The target is an MPN domain-containing protein from Bdellovibrionales.

Target sequence: MSQIHNSHSAFNLLKSKFNPTAEEFWLLTLNSVLELTQTILISKGTLNHCPVHPRDLFRECIKANAFTFIIAHNHPSLDVTPSPEDTKLTQRLFRISKILEIPMADHIIFTDKNYFSLRENNSISWK

Starting nanobody binder, numbered sequentially along its chain: QVQLVESGGGLVQAGGSLRLSCAASGFAVRTSNMAWYRQAPGKEREWVAAIVAEIGIIKYADSVKGRFTISRDNAKNTVYLQMNSLKPEDTAVYYCYVDYGGEYWGQGTQVTVSA

This is the structural model for those sequences.
């Protein structure tokens, strides 16, 4: 089991999953010692749009008995800057994660060479 | 203003049942994300169950799975916690909680389970 202690270790596991032709959203489920338990493709969209349905995401977290989780998606554009929609989605998922007692650890936007961590950059209030 | 008022607590023998009610005002329970927490003497507050209305998900703490059921009555604007097969370790003050642009808590209701 790979342990994920920070955004960079998460990126190292994700970079090989970069899809240059479509946005894909990934769910990384973690146990109580931060070991990666599952890597799940939640949604596959177009070059610049990928709808994420919170019900599907949280059902997967519950099935996996996740202690915590990370979401990630690639940007085929190679620009890892979060869109307003990325920020809004992150805020929504974070609020749901708190009330379900499954903490959301981060949202990572990645390419095969670099990443942006919404948590490291305080892109939402993580409180 | 947002208010939560719990009721239905009391003294019950092990194996018994209670139903807790959380009467809400200032918002609609139908569309709100709500939870029950509990706090036993000398312990930290513990999450018990949640109902996430916006995505239709209900989740329970492992310690209460199969024994407790969270539900709501939208006409009465009330959330319930049906507690069956009660154990002495369920003794606690039970709090209702809502995330409504901020965190709001009820005053709590005492549940005491005797051996």
């Amino acid at each position: 089991m790979s342990q994920i202690h920070n955004s960079h270790s998460a990126f190292n596991l994700l970079k090989s999953k970069f899809n240059p032709t479509a946005e894909e959203f990934w769910l990384l489920t973690l146990n109580s010692v931060l070991e990666l338990t599952q890597t799940i493709l939640i949604s596959k969209g177009t070059l610049n749009h990928c709808p994420v349905h919170p019900r599907d995401l949280f059902r997967e977290c519950i099935k996996a008995n996740a202690f915590t989780f990370i979401i990630a998606h690639n940007h085929p554009s190679l620009d890892v800057t979060p869109s307003p929609e990325d920020t809004k989605l992150t805020q929504r998922l974070f609020r749901i994660s708190k009330i379900l007692e499954i903490p959301m650890a981060d949202h990572i936007i990645f390419t095969d060479k670099n990443y942006f961590s919404l948590r490291e950059n305080n892109s939402i209030s993580w409180k | 203003q947002v208010q939560l008022v719990e009721s239905g607590g009391g003294l019950v023998q092990a194996g018994g049942s209670l139903r807790l009610s959380c009467a809400a005002s200032g918002f609609a329970v139908r569309t709100s994300n709500m939870a029950w927490y509990r706090q036993a003497p000398g312990k930290e507050r513990e999450w018990v169950a949640a109902i996430v209305a916006e995505i239709g998900i209900i989740k329970y703490a492992d310690s209460v799975k199969g024994r407790f059921t969270i539900s709501r009555d939208n006409a009465k604007n009330t959330v319930y916690l049906q507690m069956n097969s009660l154990k002495p370790e369920d003794t606690a003050v039970y709090y209702c909680y809502v995330d409504y642009g901020g965190e709001y808590w009820g005053q709590g209701t005492q549940v005491t389970v005797s051996a």

All structures and binding effects described here are inferred by computation, not observed in experiments.

## Variant 1: Gly56→Asp

Gly56, in the binder's CDR2, only grazes the target's Arg55. With aspartate in its place, the modelled interface improves. Asp56 forms a salt bridge with Arg55, and the likely benefit is a negative charge beside a positive one, where glycine has no side chain to offer. This variant becomes the parent sequence, on which further swaps are made.

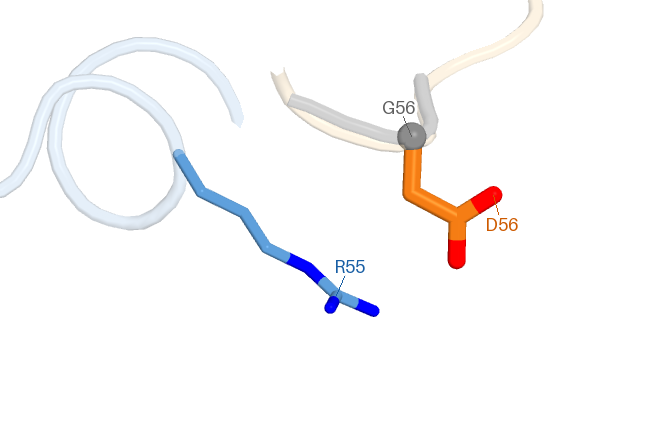
Gly56→Asp beside the target's Arg55, with the old side chain in gray, the new one in orange and target residues in blue. The close-ups each come from a single predicted structure, whose polar contacts are dashed; the description keeps to bonds found in a majority of the models.

## Variant 2: Gly101→Leu

The binder's Gly101 lies in CDR3 and has no lasting contact with the target. The leucine variant is predicted to bind much more weakly, and it cannot be placed reliably on the target. No lost contact explains this. Glycine permits backbone angles that leucine disfavors, so the loop may need it to hold its shape. Gly101 stays.

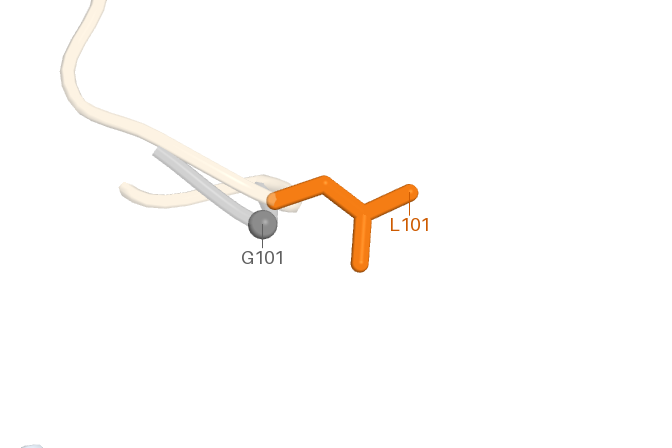
Gly101→Leu overlaid on the parent's pose, with no target residue near enough to draw.

## Variant 3: Val52→Ala

Val52, in the binder's CDR2, rests against the target's Leu100. On shortening it to alanine, the modelled interface deteriorates sharply, and no dependable binding geometry emerges. In this particular parent sequence, the extra methyl groups of valine may be needed to fill the space between CDR2 and the target. The swap is dropped.

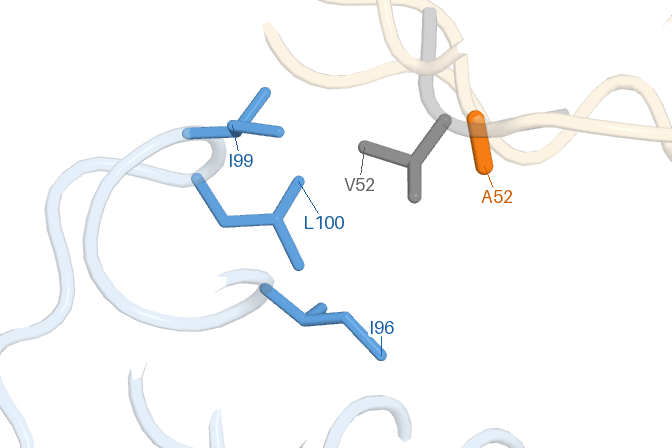
Val52→Ala overlaid on the parent's pose, with the target's Ile96, Ile99 and Leu100.

## Variant 4: Ala50→Tyr

The binder's Ala50, at the start of CDR2, touches the target's Ile99. Tyrosine here is predicted to bind far more weakly, leaving the arrangement of the complex uncertain. If a single methyl group already reaches the target, there is probably no room for an aromatic ring. The parent sequence keeps alanine.

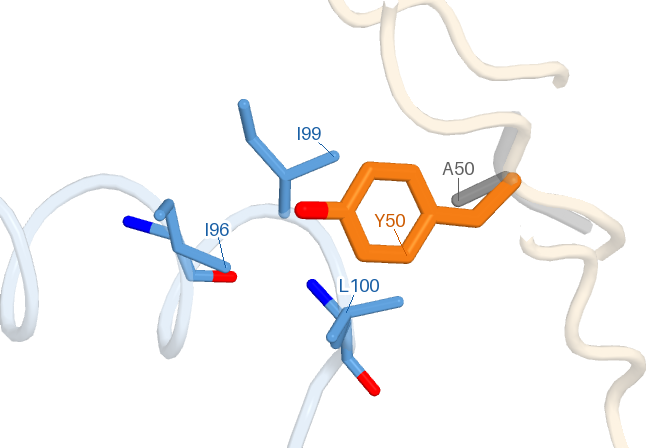
Ala50→Tyr overlaid on the parent's pose, near the target's Ile96, Ile99 and Leu100.

## Variant 5: Glu103→Ser

Glu103, in the binder's CDR3, makes a salt bridge with the target's Lys98. When serine replaces it, the modelled interface deteriorates severely, with no trustworthy pose to inspect. Serine is short and neutral, so a plausible cause is the loss of negative charge facing a helix that carries Arg92, Arg95 and Lys98. Glu103 is retained.

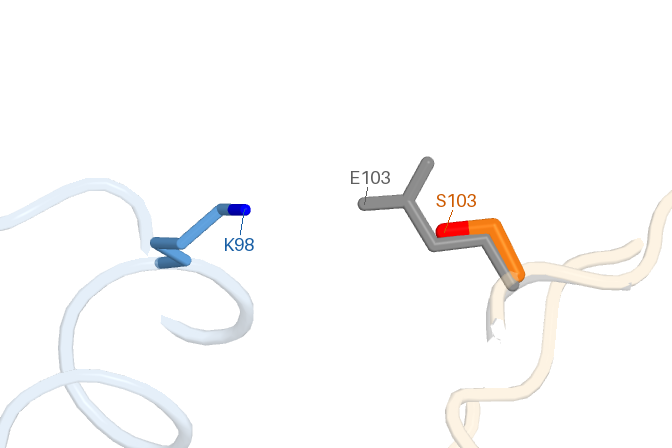
Glu103→Ser overlaid on the parent's pose, beside the target's Lys98.

## Variant 6: Ile51→Tyr

Ile51 belongs to the binder's CDR2 but makes no consistent contact with the target. The tyrosine variant is predicted to bind more tightly. Tyr51 does not engage the target either, though the neighboring Val52 gains contact with the target's Ile96, and Asp56 loses its salt bridge to Arg55. The contacts do not fully explain the gain; the larger ring may act indirectly, by adjusting how CDR2 sits. Tyr51 joins Asp56 in the parent sequence.

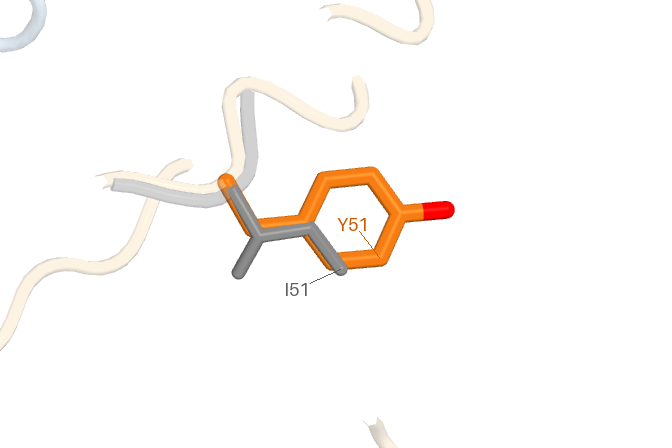
Ile51→Tyr, with no target residue close enough to be shown.

## Variant 7: Asn33→Asp

Asn33, in the binder's CDR1, lies against the target's Ile99. Changing it to aspartate leaves the modelled interface about as good as before. The similarly shaped Asp33 still touches Ile99 and adds a salt bridge to the target's Arg95, while the binder's Glu54 loses contact with Ile96. The new attraction may be offset by that loss, or by the cost of drawing a charge out of water. The parent sequence keeps Asn33.

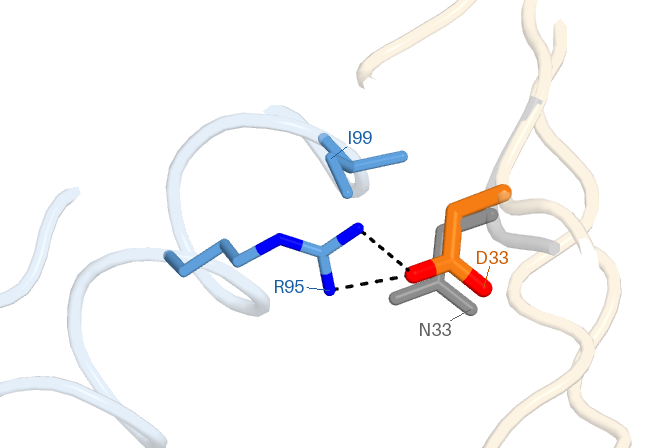
Asn33→Asp with the target's Arg95 and Ile99.

## Variant 8: Val52→Asn

In the current parent sequence, Val52 nestles among the target's Ile96, Ile99 and Leu100. Predicted binding is much weaker with asparagine, and the binder finds no well-defined position. A polar amide probably suits this hydrophobic patch poorly, since it would give up water without finding side chains to hydrogen-bond with. The swap is not kept.

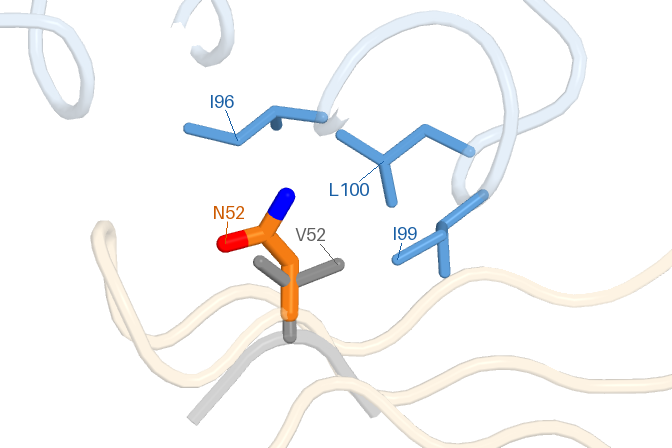
Val52→Asn overlaid on the parent's pose, facing the target's Ile96, Ile99 and Leu100.

## Variant 9: Lys59→Pro

The binder's Lys59, at the end of CDR2, touches the target's Ile62, Leu100 and Ile102 and hydrogen-bonds to the backbone of Leu100. With proline, the modelled interface deteriorates greatly.

Pro59 keeps only the nonpolar contact with Leu100. The binder's Ile57 also leaves Phe58 and Leu100, and its Asp99 leaves the target's Ile99. New contacts, from Ala35 to Ile99 and a hydrogen bond from Tyr37 to the target's Glu101, do not compensate. Lysine likely suits this spot because it combines a long hydrocarbon stem with hydrogen-bond donors; proline has neither and may distort the strand. Lys59 remains.

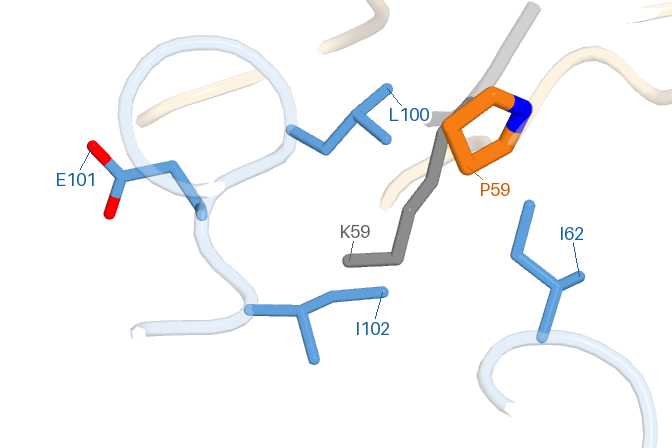
Lys59→Pro with the target's Ile62, Leu100, Glu101 and Ile102.

## Variant 10: Ala50→Pro

This swap returns to Ala50, the binder's small contact with the target's Ile99. The proline variant is predicted to bind far more weakly. Pro50 touches Leu100 instead, and the binder's framework residue Trp47 loses both its hydrogen bond to the Ile99 backbone and its contact with Leu100. Glu54 also parts from Ile96.

Backbone-mediated hydrogen bonds appear from Asp56 to the target's Arg55 and from Lys59 to the target's Glu101, but evidently do not make up the difference. The rigid ring probably disturbs a close fit that Trp47 depends on. Alanine stays.

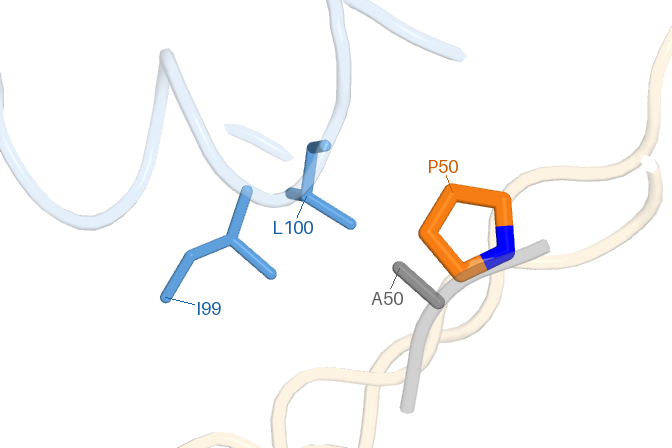
Ala50→Pro beside the target's Ile99 and Leu100.

## Variant 11: Ala50→Leu

Leucine now takes the place of the binder's Ala50, next to the target's Ile99. The modelled interface deteriorates badly, and no credible complex forms. Although leucine is a natural chemical partner for isoleucine, it fails as tyrosine and proline do, which suggests that space is the limit here. The parent sequence is unchanged.

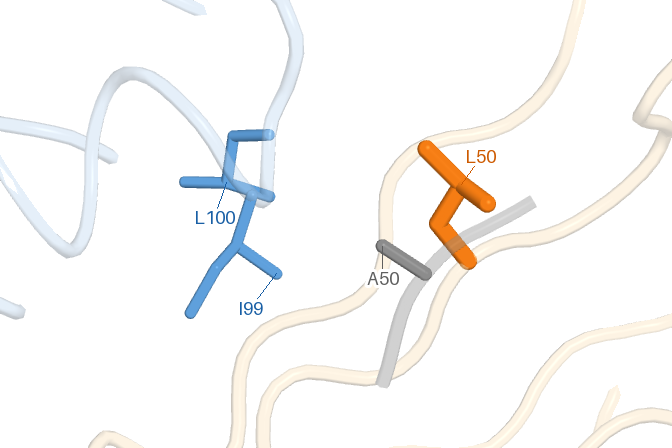
Ala50→Leu overlaid on the parent's pose, with the target's Ile99 and Leu100.

## Variant 12: Val52→Phe

Phenylalanine replaces the binder's Val52, which meets the target's Ile96, Ile99 and Leu100. This variant is predicted to bind much more weakly, and its placement is unresolved. The ring matches the patch in hydrophobicity but is probably too large to fit between CDR2 and the target helix. Valine is kept.

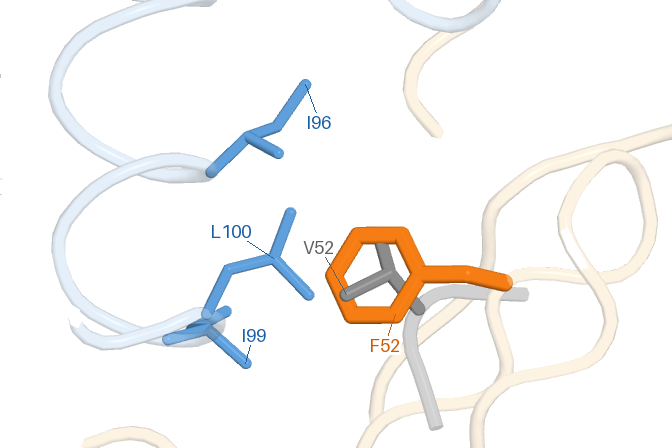
Val52→Phe overlaid on the parent's pose, near the target's Ile96, Ile99 and Leu100.

## Variant 13: Glu103→Asp

The binder's Glu103, paired with the target's Lys98, is shortened to aspartate. Predicted binding is essentially unchanged. Asp103 has no stable contact with the target, while Asp56 regains its salt bridge to Arg55. Since serine fares so much worse, a negative charge in this area may matter more than direct pairing with Lys98, although the restored bridge could also be compensating. Glu103 stays in the parent sequence.

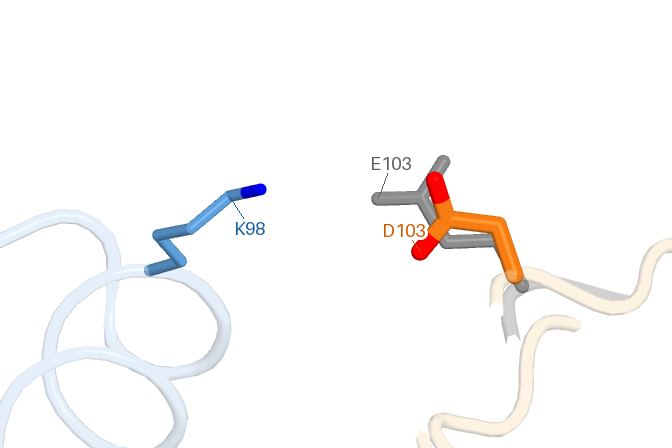
Glu103→Asp with the target's Lys98.

## Variant 14: Val52→Ala

Alanine is tried again at the binder's position 52, where valine now touches the target's Ile96, Ile99 and Leu100. The modelled interface improves. Ala52 contacts only Leu100, but Ala35 gains contact with the target's Ile99 and Asp56 makes a backbone hydrogen bond with Arg55. The binder's Asp99 loses its contact with Ile99.

The only difference from variant 3 is the binder's Tyr51, so the effect of this swap appears to depend on its neighbor. Tyrosine may seat CDR2 so that a smaller side chain lets the surfaces settle together. Ala52 is carried into the parent sequence.

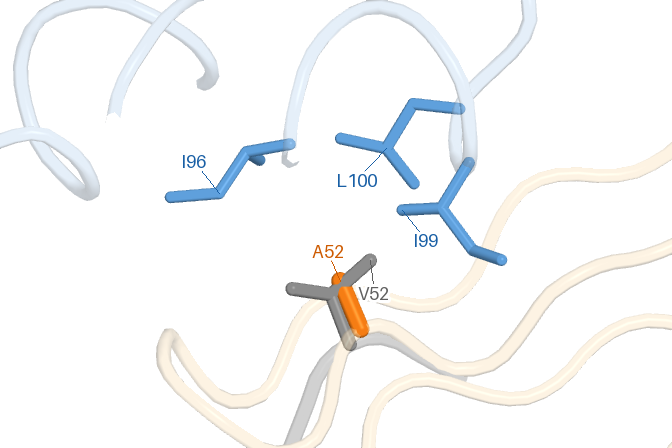
Val52→Ala with the target's Ile96, Ile99 and Leu100.

## Variant 15: Arg30→Ser

Arg30 is in the binder's CDR1 and has no persistent contact with the target. With serine, the variant is predicted to bind about as tightly as its parent. Ser30 also stays clear of the target, and the loss of Ala35's contact with Ile99 has little apparent effect. This side chain probably contributes little to the interface. The swap is not adopted.

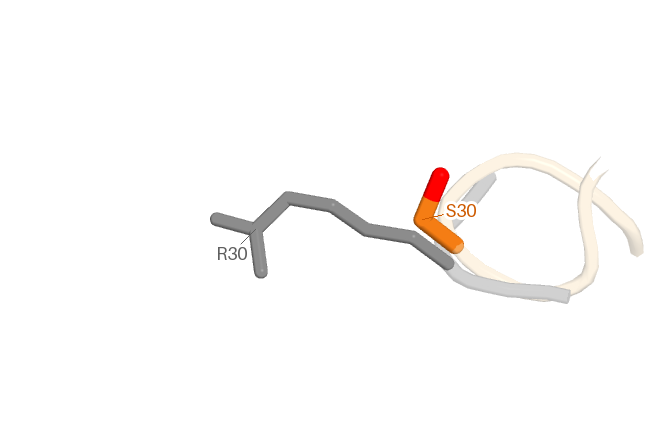
Arg30→Ser, with no target residue within drawing range.

## Variant 16: Ala35→Leu

Ala35, at the end of the binder's CDR1, touches the target's Ile99. Enlarging it to leucine makes the modelled interface deteriorate steeply, and the binding mode becomes unclear. Like Ala50, it probably lines a tight recess for Ile99 that a longer side chain would block. Ala35 is retained.

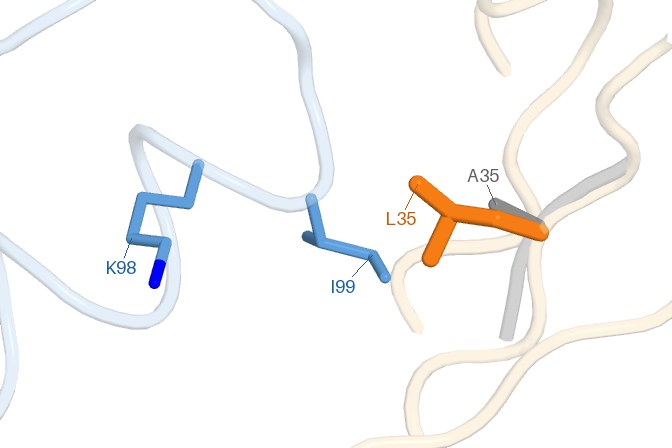
Ala35→Leu overlaid on the parent's pose, near the target's Lys98 and Ile99.

## Variant 17: Ala52→Pro

The binder's Ala52 sits against the target's Leu100. With proline, far weaker binding is predicted, and no convincing pose results. Proline is fairly small and nonpolar, but it restricts the backbone and removes an amide hydrogen, either of which could misshape CDR2. The parent sequence keeps Ala52.

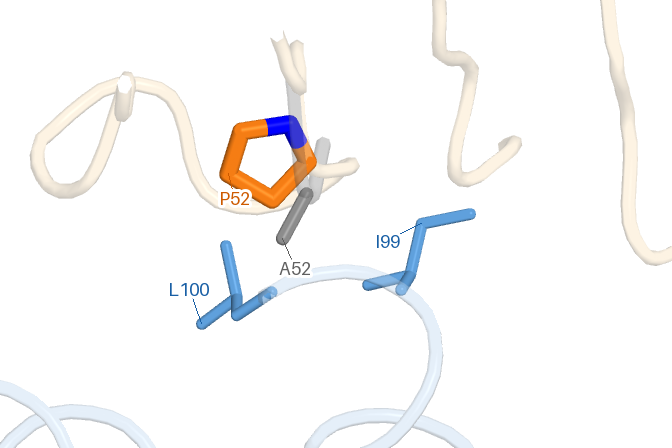
Ala52→Pro overlaid on the parent's pose, with the target's Ile99 and Leu100.

## Variant 18: Glu54→Tyr

Glu54, in the binder's CDR2, forms a salt bridge with the target's Arg92 and leans on Ile96. The modelled interface deteriorates heavily with tyrosine, to the point that the binder cannot be positioned with confidence. Loss of the charge pairing is a likely cause, though the ring's bulk may also contribute. Glu54 stays.

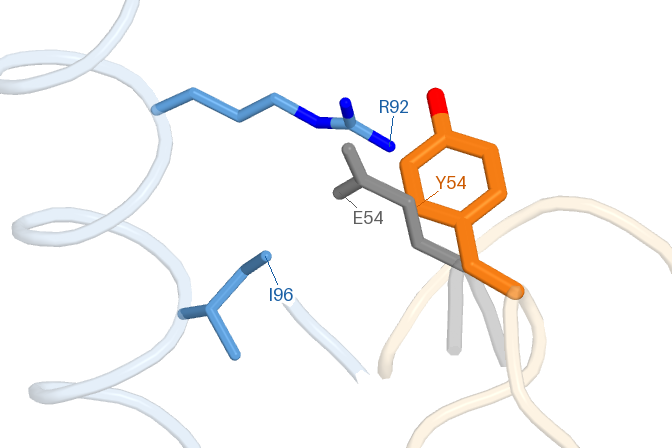
Glu54→Tyr overlaid on the parent's pose, beside the target's Arg92 and Ile96.

## What the target wants from a binder

The best design is variant 14, which carries Ile51→Tyr + Val52→Ala + Gly56→Asp. It has a confidently modelled interface and is predicted to bind far more tightly than the starting nanobody.

Final sequence: QVQLVESGGGLVQAGGSLRLSCAASGFAVRTSNMAWYRQAPGKEREWVAAYAAEIDIIKYADSVKGRFTISRDNAKNTVYLQMNSLKPEDTAVYYCYVDYGGEYWGQGTQVTVSA

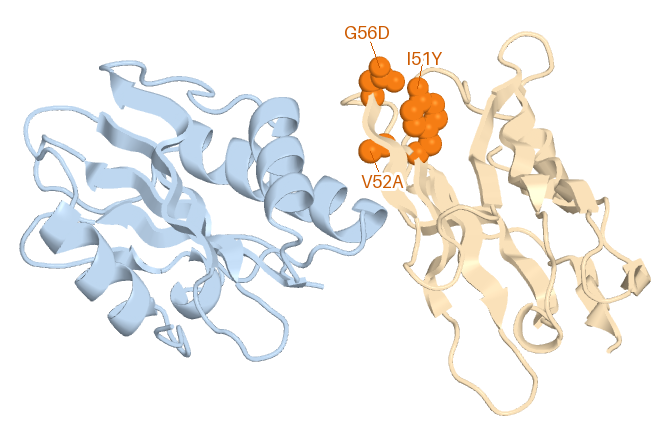
The whole final complex, with the target in pale blue, the binder in pale orange and the side chains that differ from the start as orange spheres.

The predictions favor a close fit around the target's helical Ile96, Ile99 and Leu100. The binder's Asn33, Ala35, Ala50 and Tyr97 surround Ile99, while Trp47 hydrogen-bonds to its backbone. Positions 35 and 50 do best with alanine among the residues tried. Position 52 favors a small nonpolar side chain: valine beside Ile51, but alanine beside Tyr51.

The binder's Ile55 and Ile57 extend the nonpolar contact to the target's Phe58 and Arg55, although neither is varied here. Position 59 favors the reach of lysine, which spans the target's Ile62, Leu100 and Ile102 and bonds to the Leu100 backbone.

Around this core, the predictions favor acidic binder residues facing the target's basic ones: Glu54 at Arg92, Asp56 near Arg55, and glutamate or aspartate at 103 near Lys98. An added salt bridge is no guarantee of gain, as Asp33 shows.

The modelled results argue against bulk at binder positions 35, 50 and 52, a polar amide at 52, proline at 50, 52 or 59, and loss of the negative charge at 54 or 103. They also favor keeping the binder's Gly101 and Tyr51, which seem to support the interface without steadily touching the target.